The target was the heavy metal-binding domain-containing protein from Enterococcaceae.

Target sequence: MSTHEQNQDYYVKEILLSTGNVNRPYIVRDIAFATETFDLDVFNESSDLNELLSGVKQQLKERAASYGASAVINCHFDHNHINDGEHKYIKIFAYGTIVQYTQTTIG

Starting antibody Fv, with heavy (H:) and light (L:) chains each numbered sequentially: VH: EVQLLESGGRLVQPGGSLTLSCAASGFKFDINAMSWLRQAPGKGLEWVSGINSDGSRIYYAASVKGRFTISRDNSKNTLYLQMNSLTADDTAVYYCAKTKRSFTPGSELLYWGQGTLVTVSS VL: DIQMTQSPSTLSASVGDRVNITCRASQSIGNYLAWYQQKPGKAPKFLMYKASKLYTGVPSRFSGSGSGTEFTLTISSLQPDDFATYYCQHSDFYSMTFGQGTKVEIK

This is the structural model for those sequences.
């Protein structure tokens, strides 16, 4: 068990993702991008989009964590089906706005 | 047909170094995550290291971090494991494996090679 | 990291017996658990995923159950081909962890 991996995994789990805004004051830090590519067979074997998108969701959270940020908002997810003549595969793209909350608690 | 062929296993002295290779065929290597695993004689399976499709995300088990380096050459459909500062605890059959997808909860090791034996002994 | 503990370590059984193998996780992993079968001198073979789903080509006498922290692999009527060592496995975003294995031997 790696101490580095344990600490980063815990913090990353706390990062919020939203496809819209959040109702908290914040500053904008950057844009996060994520991608994952699958064989078409893997895509067809999964019926749960939450599982399929879990990799790109994690990447967005990891990028936000590298800024010490709180959330990624206005997330967008898209995909492309690719056939290069030999293989069929899916490429998923995601992006969002990395934000850091400016108010931690109400005292 | 998916095929994974490990090579490079041999006898090395403690403190020595060794590079393992895994030749892949029968699937689109450059979009698939890969792992190295090992099994000491008479012991259970241990995950060693993993790498995503383009090499931008690399992970190691605590027991090998800092000593082992995973890499891949997508133009040659080959996975590598550079092993340094070897000890007797590293003696094992080393397997390469294709994961179902990138590292995510529930990722499974669908296809395994036949393994290559590394022995670390004086 | 999450620890996976299997029981029993060794199980003696006869052809036709119903066999149960238990895997316990140190914290909840939902249903993200896979099972593998390994015969001496061979690479492991993927058997089941998501705790209860059979991989293609696996005989229907294999079944799985459980969620959270406790999981069971069941062989309803043991066949000669089933004498092997069985491993449970969980992965997260950073690592993979196996149980220590359960050897099923002929009585």
């Amino acid at each position: 068990m790696s101490t580095h991996e344990q600490n980063q995994d815990y913090y990353v789990k706390e990062i919020l993702l939203s496809t819209g805004n959040v109702n908290r004051p914040y500053i904008v830090r950057d844009i996060a991008f994520a991608t994952e590519t699958f064989d078409l067979d893997v895509f067809n074997e999964s019926s749960d989009l939450n599982e399929l998108l879990s990799g790109v969701k994690q990447q967005l959270k990891e990028r936000a964590a590298s800024y010490g940020a709180s959330a990624v908002i206005n997330c967008h997810f898209d995909h492309n089906h690719i056939n290069d003549g030999e293989h069929k595969y899916i490429k998923i793209f995601a992006y969002g706005t990395i934000v850091q909350y400016t108010q931690t608690t109400i005292g | 047909e998916v095929q994974l062929l490990e090579s490079g296993g041999r006898l090395v002295q403690p403190g020595g170094s060794l590079t393992l290779s895994c030749a892949a065929s029968g699937f689109k290597f450059d979009i698939n995550a890969m792992s190295w695993l090992r099994q000491a004689p008479g012991k259970g399976l241990e995950w060693v290291s993993g790498i995503n499709s383009d090499g931008s995300r690399i992970y190691y088990a605590a027991s090998v971090k800092g000593r082992f380096t995973i890499s891949r050459d997508n133009s040659k459909n080959t996975l590598y494991l550079q092993m340094n500062s070897l000890t007797a605890d590293d003696t094992a059959v080393y397997y390469c494996a294709k994961t179902k997808r990138s590292f995510t909860p529930g990722s499974e090791l669908l296809y395994w090679g036949q393994g290559t034996l590394v022995t670390v002994s004086s | 990291d999450i620890q996976m503990t299997q029981s029993p370590s060794t199980l003696s059984a006869s052809v036709g017996d119903r066999v149960n193998i238990t895997c316990r996780a140190s914290q909840s992993i939902g249903n993200y658990l896979a099972w593998y079968q390994q015969k001496p001198g061979k690479a492991p073979k993927f058997l089941m995923y998501k705790a209860s789903k059979l991989y293609t080509g696996v005989p229907s006498r294999f079944s799985g159950s459980g969620s959270g922290t406790e999981f069971t692999l069941t062989i309803s009527s043991l066949q000669p081909d089933d004498f092997a060592t069985y491993y449970c496995q969980h992965s997260d975003f950073y690592s993979m962890t196996f149980g220590q294995g359960t050897k099923v031997e002929i009585k």

Every structure and binding effect described here is a computational prediction, not a measurement.

## Design 1: H:S102A/L:Y32T

With H:S102A/L:Y32T, the predicted interface was better than that of the starting antibody, the initial reference. In CDR-H3, H:S102 had rested against target E36 and hydrogen-bonded to it. Alanine, which has no hydroxyl, bonded to E36 through its backbone. In CDR-L1, L:Y32 had packed and hydrogen-bonded with target E51, whereas the shorter threonine made no lasting contact. These changes did not explain the gain, and neither swap could be credited alone. Both were carried into the new reference.

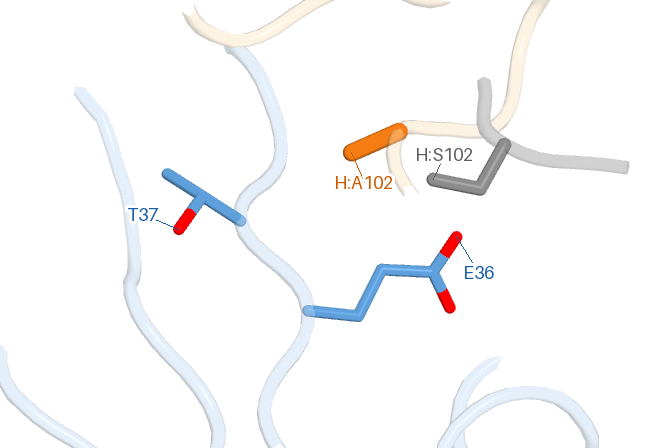
H:S102A beside target E36 and T37, with the old side chain in gray, the new one in orange and target residues in blue. Throughout, dashed lines are the polar contacts of just the one model drawn; the description keeps to bonds found in a majority of the models.

## Design 2: H:F27L/H:F103R

When H:F27L/H:F103R was applied, predicted binding fell sharply, and the pair was dropped. H:F27 in CDR-H1 had grazed target H87, while leucine met V42 instead. The ring of H:F103 in CDR-H3 had covered target E36, G55 and Q59. Arginine lay against T35 and E36, with a backbone hydrogen bond to the latter. Contacts appeared elsewhere, including a salt bridge from L:K53 to target D48, but H:R101 lost its bridge to E36. That loss and the missing aromatic packing may have outweighed the additions.

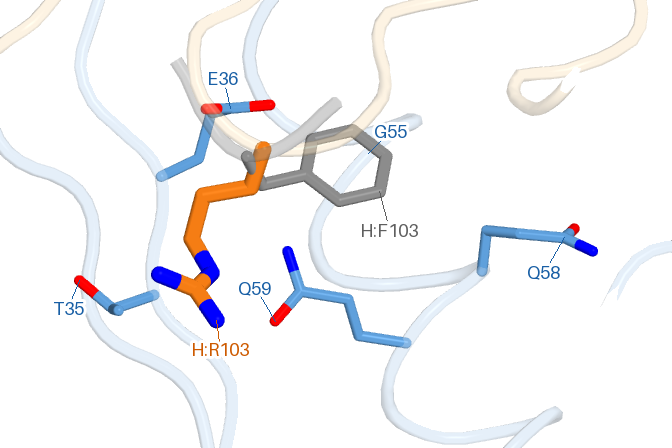
H:F103R with target T35, E36, G55, Q58 and Q59.

## Design 3: H:I31V/H:R57Y

Introducing H:I31V/H:R57Y brought a large decline in modelled binding, so the reference stood. H:I31 in CDR-H1 had nestled against target T37, D39 and Y89, and H:R57 in CDR-H2 had formed a salt bridge with target E62. The variant could not be placed reliably, leaving its contacts unknown. Valine is one carbon smaller and tyrosine lacks a positive charge, so looser packing and a lost ion pair were both plausible causes.

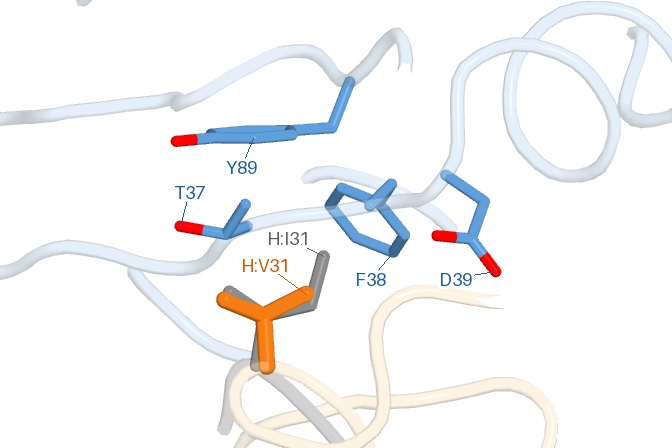
H:I31V with target T37, F38, D39 and Y89.

## Design 4: H:R57H/H:R101K

In the presence of H:R57H/H:R101K, computed binding appeared greatly diminished, and neither swap was kept. H:R101 in CDR-H3 had packed and formed a salt bridge with target E36 while hydrogen-bonding to the backbone of E51 and L52. No dependable arrangement emerged for the variant. Lysine keeps the charge, but probably could not reproduce the spread of bonds made by arginine's flat guanidinium group. Histidine at H:57, shorter and mostly neutral, was also an unlikely partner for target E62.

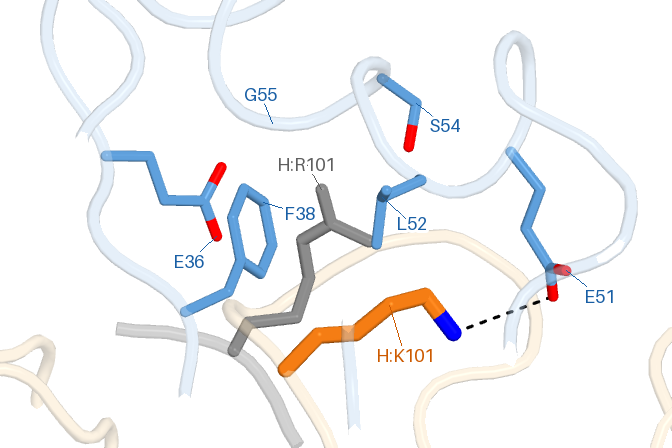
H:R101K with target E36, F38, E51, L52, S54 and G55.

## Design 5: H:K28Y/H:R57Q

The interface predicted for H:K28Y/H:R57Q was far worse than that of the reference, which was retained. H:K28 in CDR-H1 had paired with target D84 and lain along H87 and Y89, while H:R57 had paired with target E62. How the variant would sit was uncertain. Both swaps removed a positive charge facing an acidic residue, suggesting that polar but neutral side chains were not enough at one or both sites.

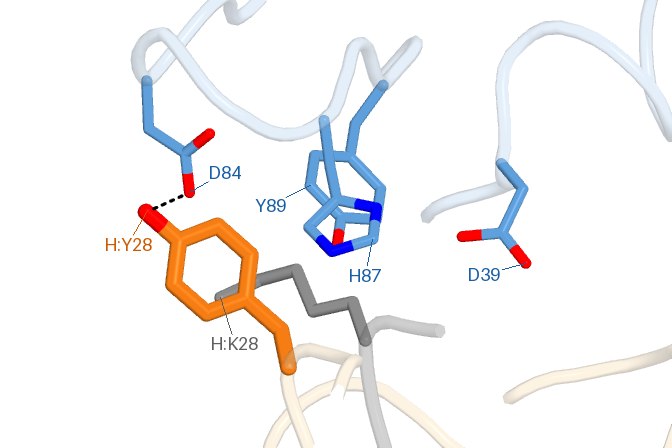
H:K28Y with target D39, D84, H87 and Y89.

## Design 6: H:I31D/H:L110Q

Once H:I31D/H:L110Q was applied, expected binding went down steeply, and the swaps were discarded. H:L110 in CDR-H3 had only brushed target V42, whereas H:I31 had fitted against target T37, D39 and Y89. The variant gave no trustworthy complex. Putting a carboxylate in place of a hydrophobic side chain beside D39 could cause repulsion and cost packing, although the glutamine may also have contributed.

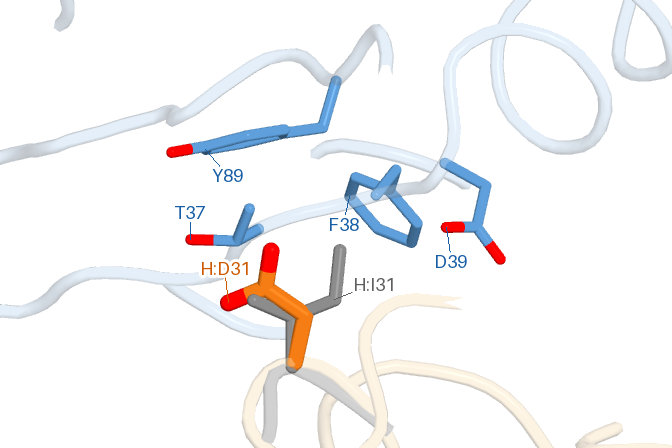
H:I31D laid onto the reference's pose, with target T37, F38, D39 and Y89.

## Design 7: L:F93L/L:Y94F

Introducing L:F93L/L:Y94F in CDR-L3 gave a decline in predicted binding, and the reference stayed. L:F93 had leaned on target S54 and Q58, but leucine reached only Q58. L:Y94 had touched target D9 and hydrogen-bonded to Q58 and E62. Phenylalanine, lacking the hydroxyl, simply rested on Q58. A new backbone hydrogen bond from H:F103 to target E36 apparently did not make up for the lost bonds and packing.

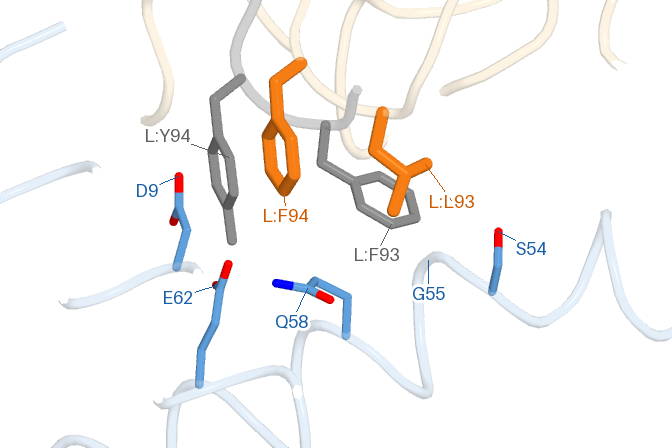
L:F93L/L:Y94F with target D9, S54, G55, Q58 and E62.

## Design 8: H:F103R/L:F93H

With H:F103R/L:F93H present, modelled binding appeared much weaker, and the pair was set aside. Between them, the phenylalanines had covered the target's helical residues S54, G55, Q58 and Q59, along with strand residue E36. The new contacts could not be established. Glycine leaves the helix backbone exposed, and that surface may suit nonpolar rings better than charged or polar groups that are costly to remove from water.

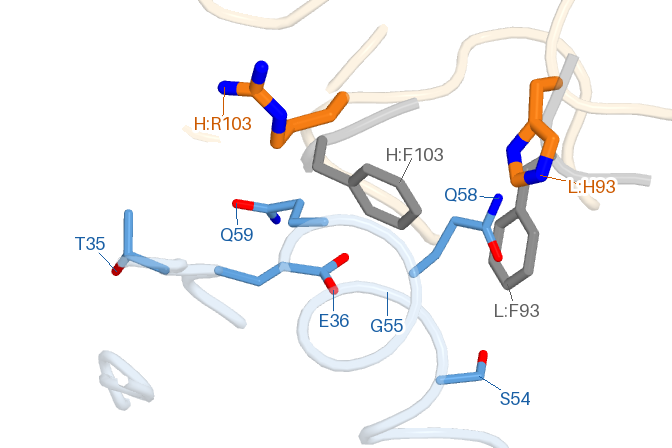
H:F103R/L:F93H with target T35, E36, S54, G55, Q58 and Q59.

## Design 9: H:R101K/L:Y94G

For H:R101K/L:Y94G, the computed interface was far poorer than the reference's, so nothing was carried forward. The variant's position on the target was unresolved. Lysine again may have failed to link target E36 with the backbone of E51 and L52. Glycine removed the whole side chain that had engaged target D9, Q58 and E62, and may also have loosened CDR-L3.

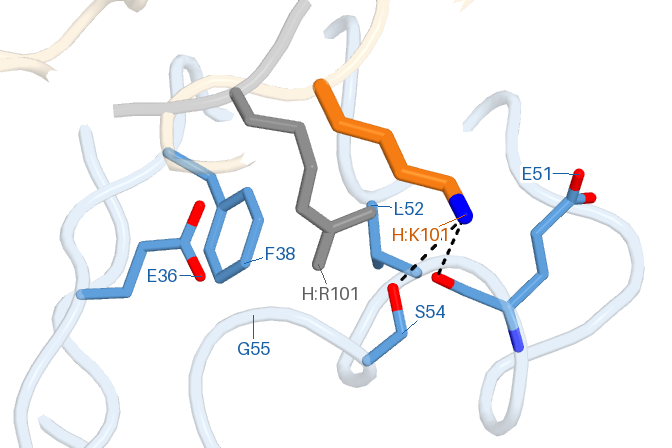
H:R101K among target E36, F38, E51, L52, S54 and G55.

## Design 10: H:F27Y/L:K50W

When H:F27Y/L:K50W was applied, predicted binding stayed roughly flat, and the reference was unchanged. Tyrosine at H:27 skimmed target H87 just as phenylalanine had. In CDR-L2, the salt bridge from L:K50 to target D48 gave way to tryptophan packing against D48 and E51. Neighbouring L:Y49 lost its hydrogen bond and packing with target E45. The broad indole surface may have approximately repaid those losses.

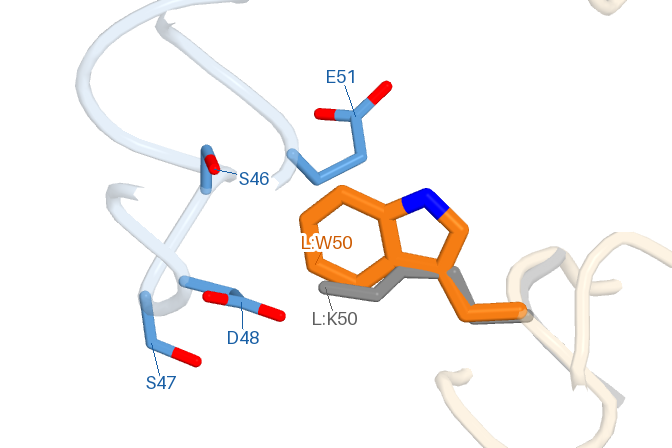
L:K50W with target S46, S47, D48 and E51.

## Design 11: H:N32D/H:Y59V

Introducing H:N32D/H:Y59V produced a large drop in expected binding, and both swaps were rejected. H:N32 in CDR-H1 had lightly touched target D39, while aspartate held no stable contact. Neither residue at H:59 in CDR-H2 engaged the target consistently. The antibody shifted, gaining a salt bridge from H:K65 to target E5 but losing the one from H:R101 to E36. H:K28 also left target H87, and H:I31 left D39. Repulsion between the new aspartate and D39 might have driven the shift, as might altered loop support at H:59.

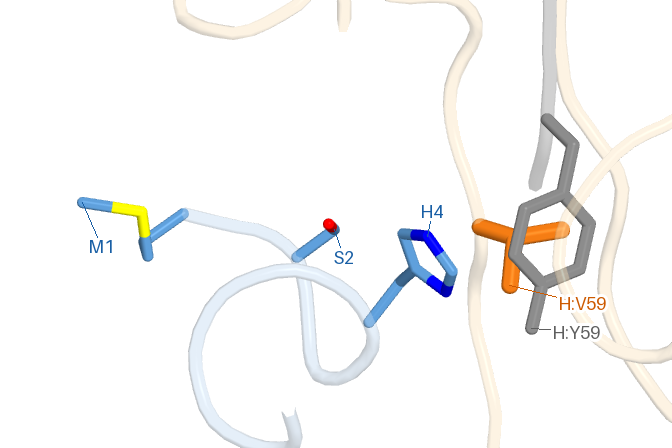
H:Y59V with target M1, S2 and H4.

## Design 12: H:L110F/L:F93I

In the presence of H:L110F/L:F93I, predicted binding appeared severely reduced, leaving the reference in place. Phenylalanine at H:110 made the same marginal contact with target V42 as leucine. Isoleucine at L:93 kept target Q58 but lost S54. A branched side chain may have fitted the helix less well than a ring, but this small contact change did not explain so large a decline.

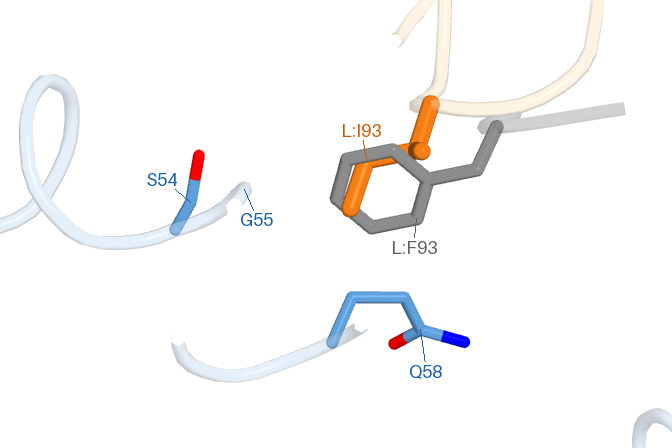
L:F93I with target S54, G55 and Q58.

## Design 13: H:N32H/H:R101N

The modelled interface with H:N32H/H:R101N was far worse than that of the reference, and the pair was not kept. Histidine at H:32 remained at the fringe of target D39. Asparagine at H:101 lay against target F38, without the E36 salt bridge or the bonds to the E51 and L52 backbone. L:Y49 also lost hold of target E45. The likeliest reading was that a short, neutral amide lacked the reach and charge of arginine.

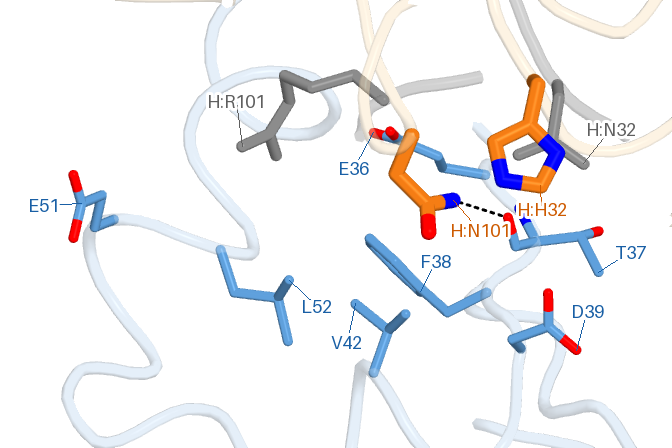
H:N32H/H:R101N with target E36, T37, F38, D39, V42, E51 and L52.

## Design 14: H:K100T/H:A102S

With H:K100T/H:A102S applied to CDR-H3, computed binding went down, and the reference held. Threonine preserved the packing of H:K100 against target V42. The restored serine exchanged alanine's backbone bond to target E36 for hydrogen bonds to the T37 backbone. The antibody moved, bringing H:R57 against target Q59 and costing L:Y49 its packing with E45. Losing a positive charge near this acidic surface, or adding a branched residue to the loop, may have been responsible.

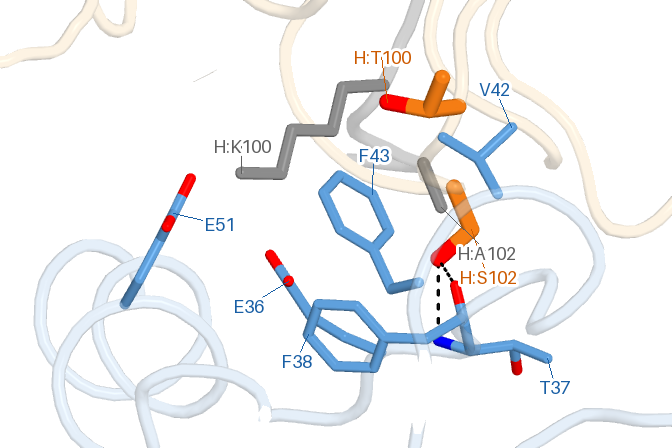
H:K100T/H:A102S with target E36, T37, F38, V42, F43 and E51.

## Design 15: H:T99G/H:A102S

Introducing H:T99G/H:A102S gave an improvement in predicted binding, and this design became the reference. Serine kept the backbone hydrogen bond to target E36 and added a bond to the backbone of T37. Neither threonine nor glycine at H:99 had a persistent target contact. Elsewhere, H:L110 settled against target V42, while L:Y49 lost its contacts with E45. Since the same serine had accompanied a decline in design 14, its surroundings seemed to matter: glycine may have let CDR-H3 adjust while H:K100 kept its charge.

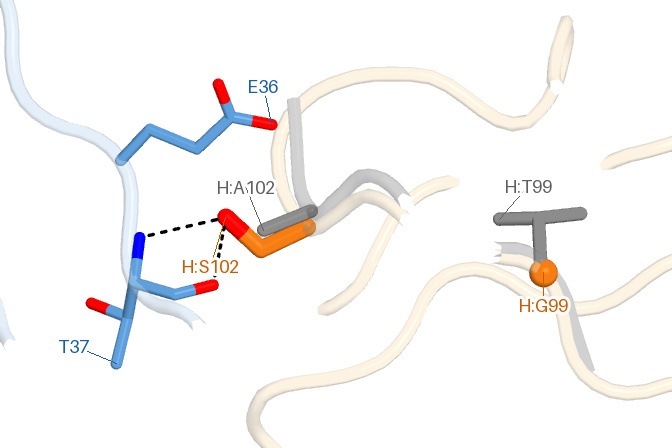
H:T99G/H:A102S with target E36 and T37.

## Design 16: H:S102Y/L:F93L

With H:S102Y/L:F93L present, modelled binding appeared far weaker than the new reference's, and the swaps were dropped. H:S102 had bonded to target E36 and T37, and L:F93 had covered target S54, G55 and Q58. No reliable binding geometry was found. Tyrosine was plausibly too bulky for a site so close to the target strand. Leucine at L:93 had also featured in a decline in design 7, so either swap could have contributed.

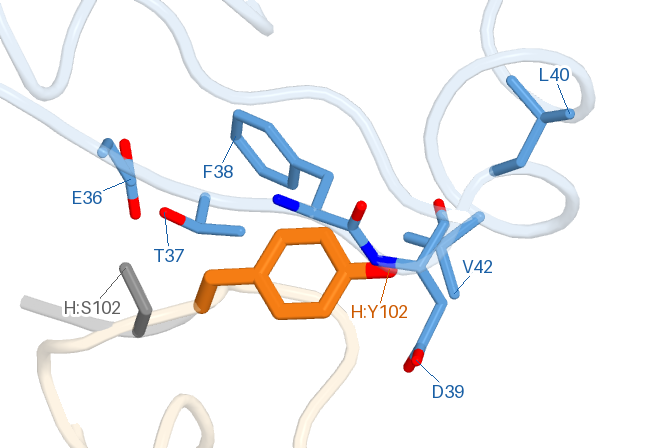
H:S102Y laid onto the reference's pose, with target E36, T37, F38, D39, L40 and V42.

## The resulting antibody

Design 15 was the best overall, with a confidently modelled interface and far better predicted binding than the start. Because H:102 had returned to serine, its only net swaps were H:T99G/L:Y32T. Neither new residue steadily touched the target, which suggested an indirect benefit through the fit of the loops.

Final sequences: VH: EVQLLESGGRLVQPGGSLTLSCAASGFKFDINAMSWLRQAPGKGLEWVSGINSDGSRIYYAASVKGRFTISRDNSKNTLYLQMNSLTADDTAVYYCAKGKRSFTPGSELLYWGQGTLVTVSS VL: DIQMTQSPSTLSASVGDRVNITCRASQSIGNTLAWYQQKPGKAPKFLMYKASKLYTGVPSRFSGSGSGTEFTLTISSLQPDDFATYYCQHSDFYSMTFGQGTKVEIK

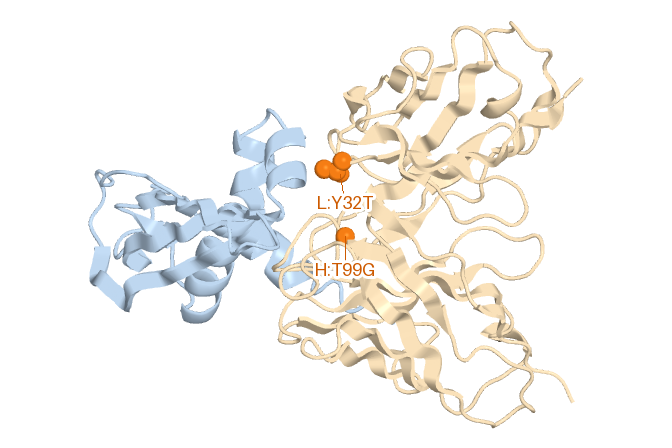
The whole final complex, with the target in pale blue, the binder in pale orange and the side chains that differ from the start as orange spheres.

## What this target wants from a binder

The predictions favored positive side chains facing the target's acidic residues. In the final model, H:K28 paired with target D84, H:R57 with E62, H:K98 with D39, H:K100 with E51 and H:R101 with E36. H:R101 also hydrogen-bonded to target S54 and the E51 backbone, and every design that replaced it fared far worse, even with lysine.

They also favored aromatic rings on the target helix: phenylalanines at H:103 and L:93 around G55 and Q58, and tyrosine at L:94 for hydrogen bonds to Q58 and E62. Along the target strands, the preferred residues were hydrophobic isoleucine at H:31, neutral asparagine at H:32 and a small residue at H:102. Glycine at H:99 and threonine at L:32 completed the best combination.

The predictions argued against removing the positive charges, adding acids near target D39, replacing the rings on the helix and putting bulk at H:102. Because swaps always came in pairs, each single-position preference remains an inference.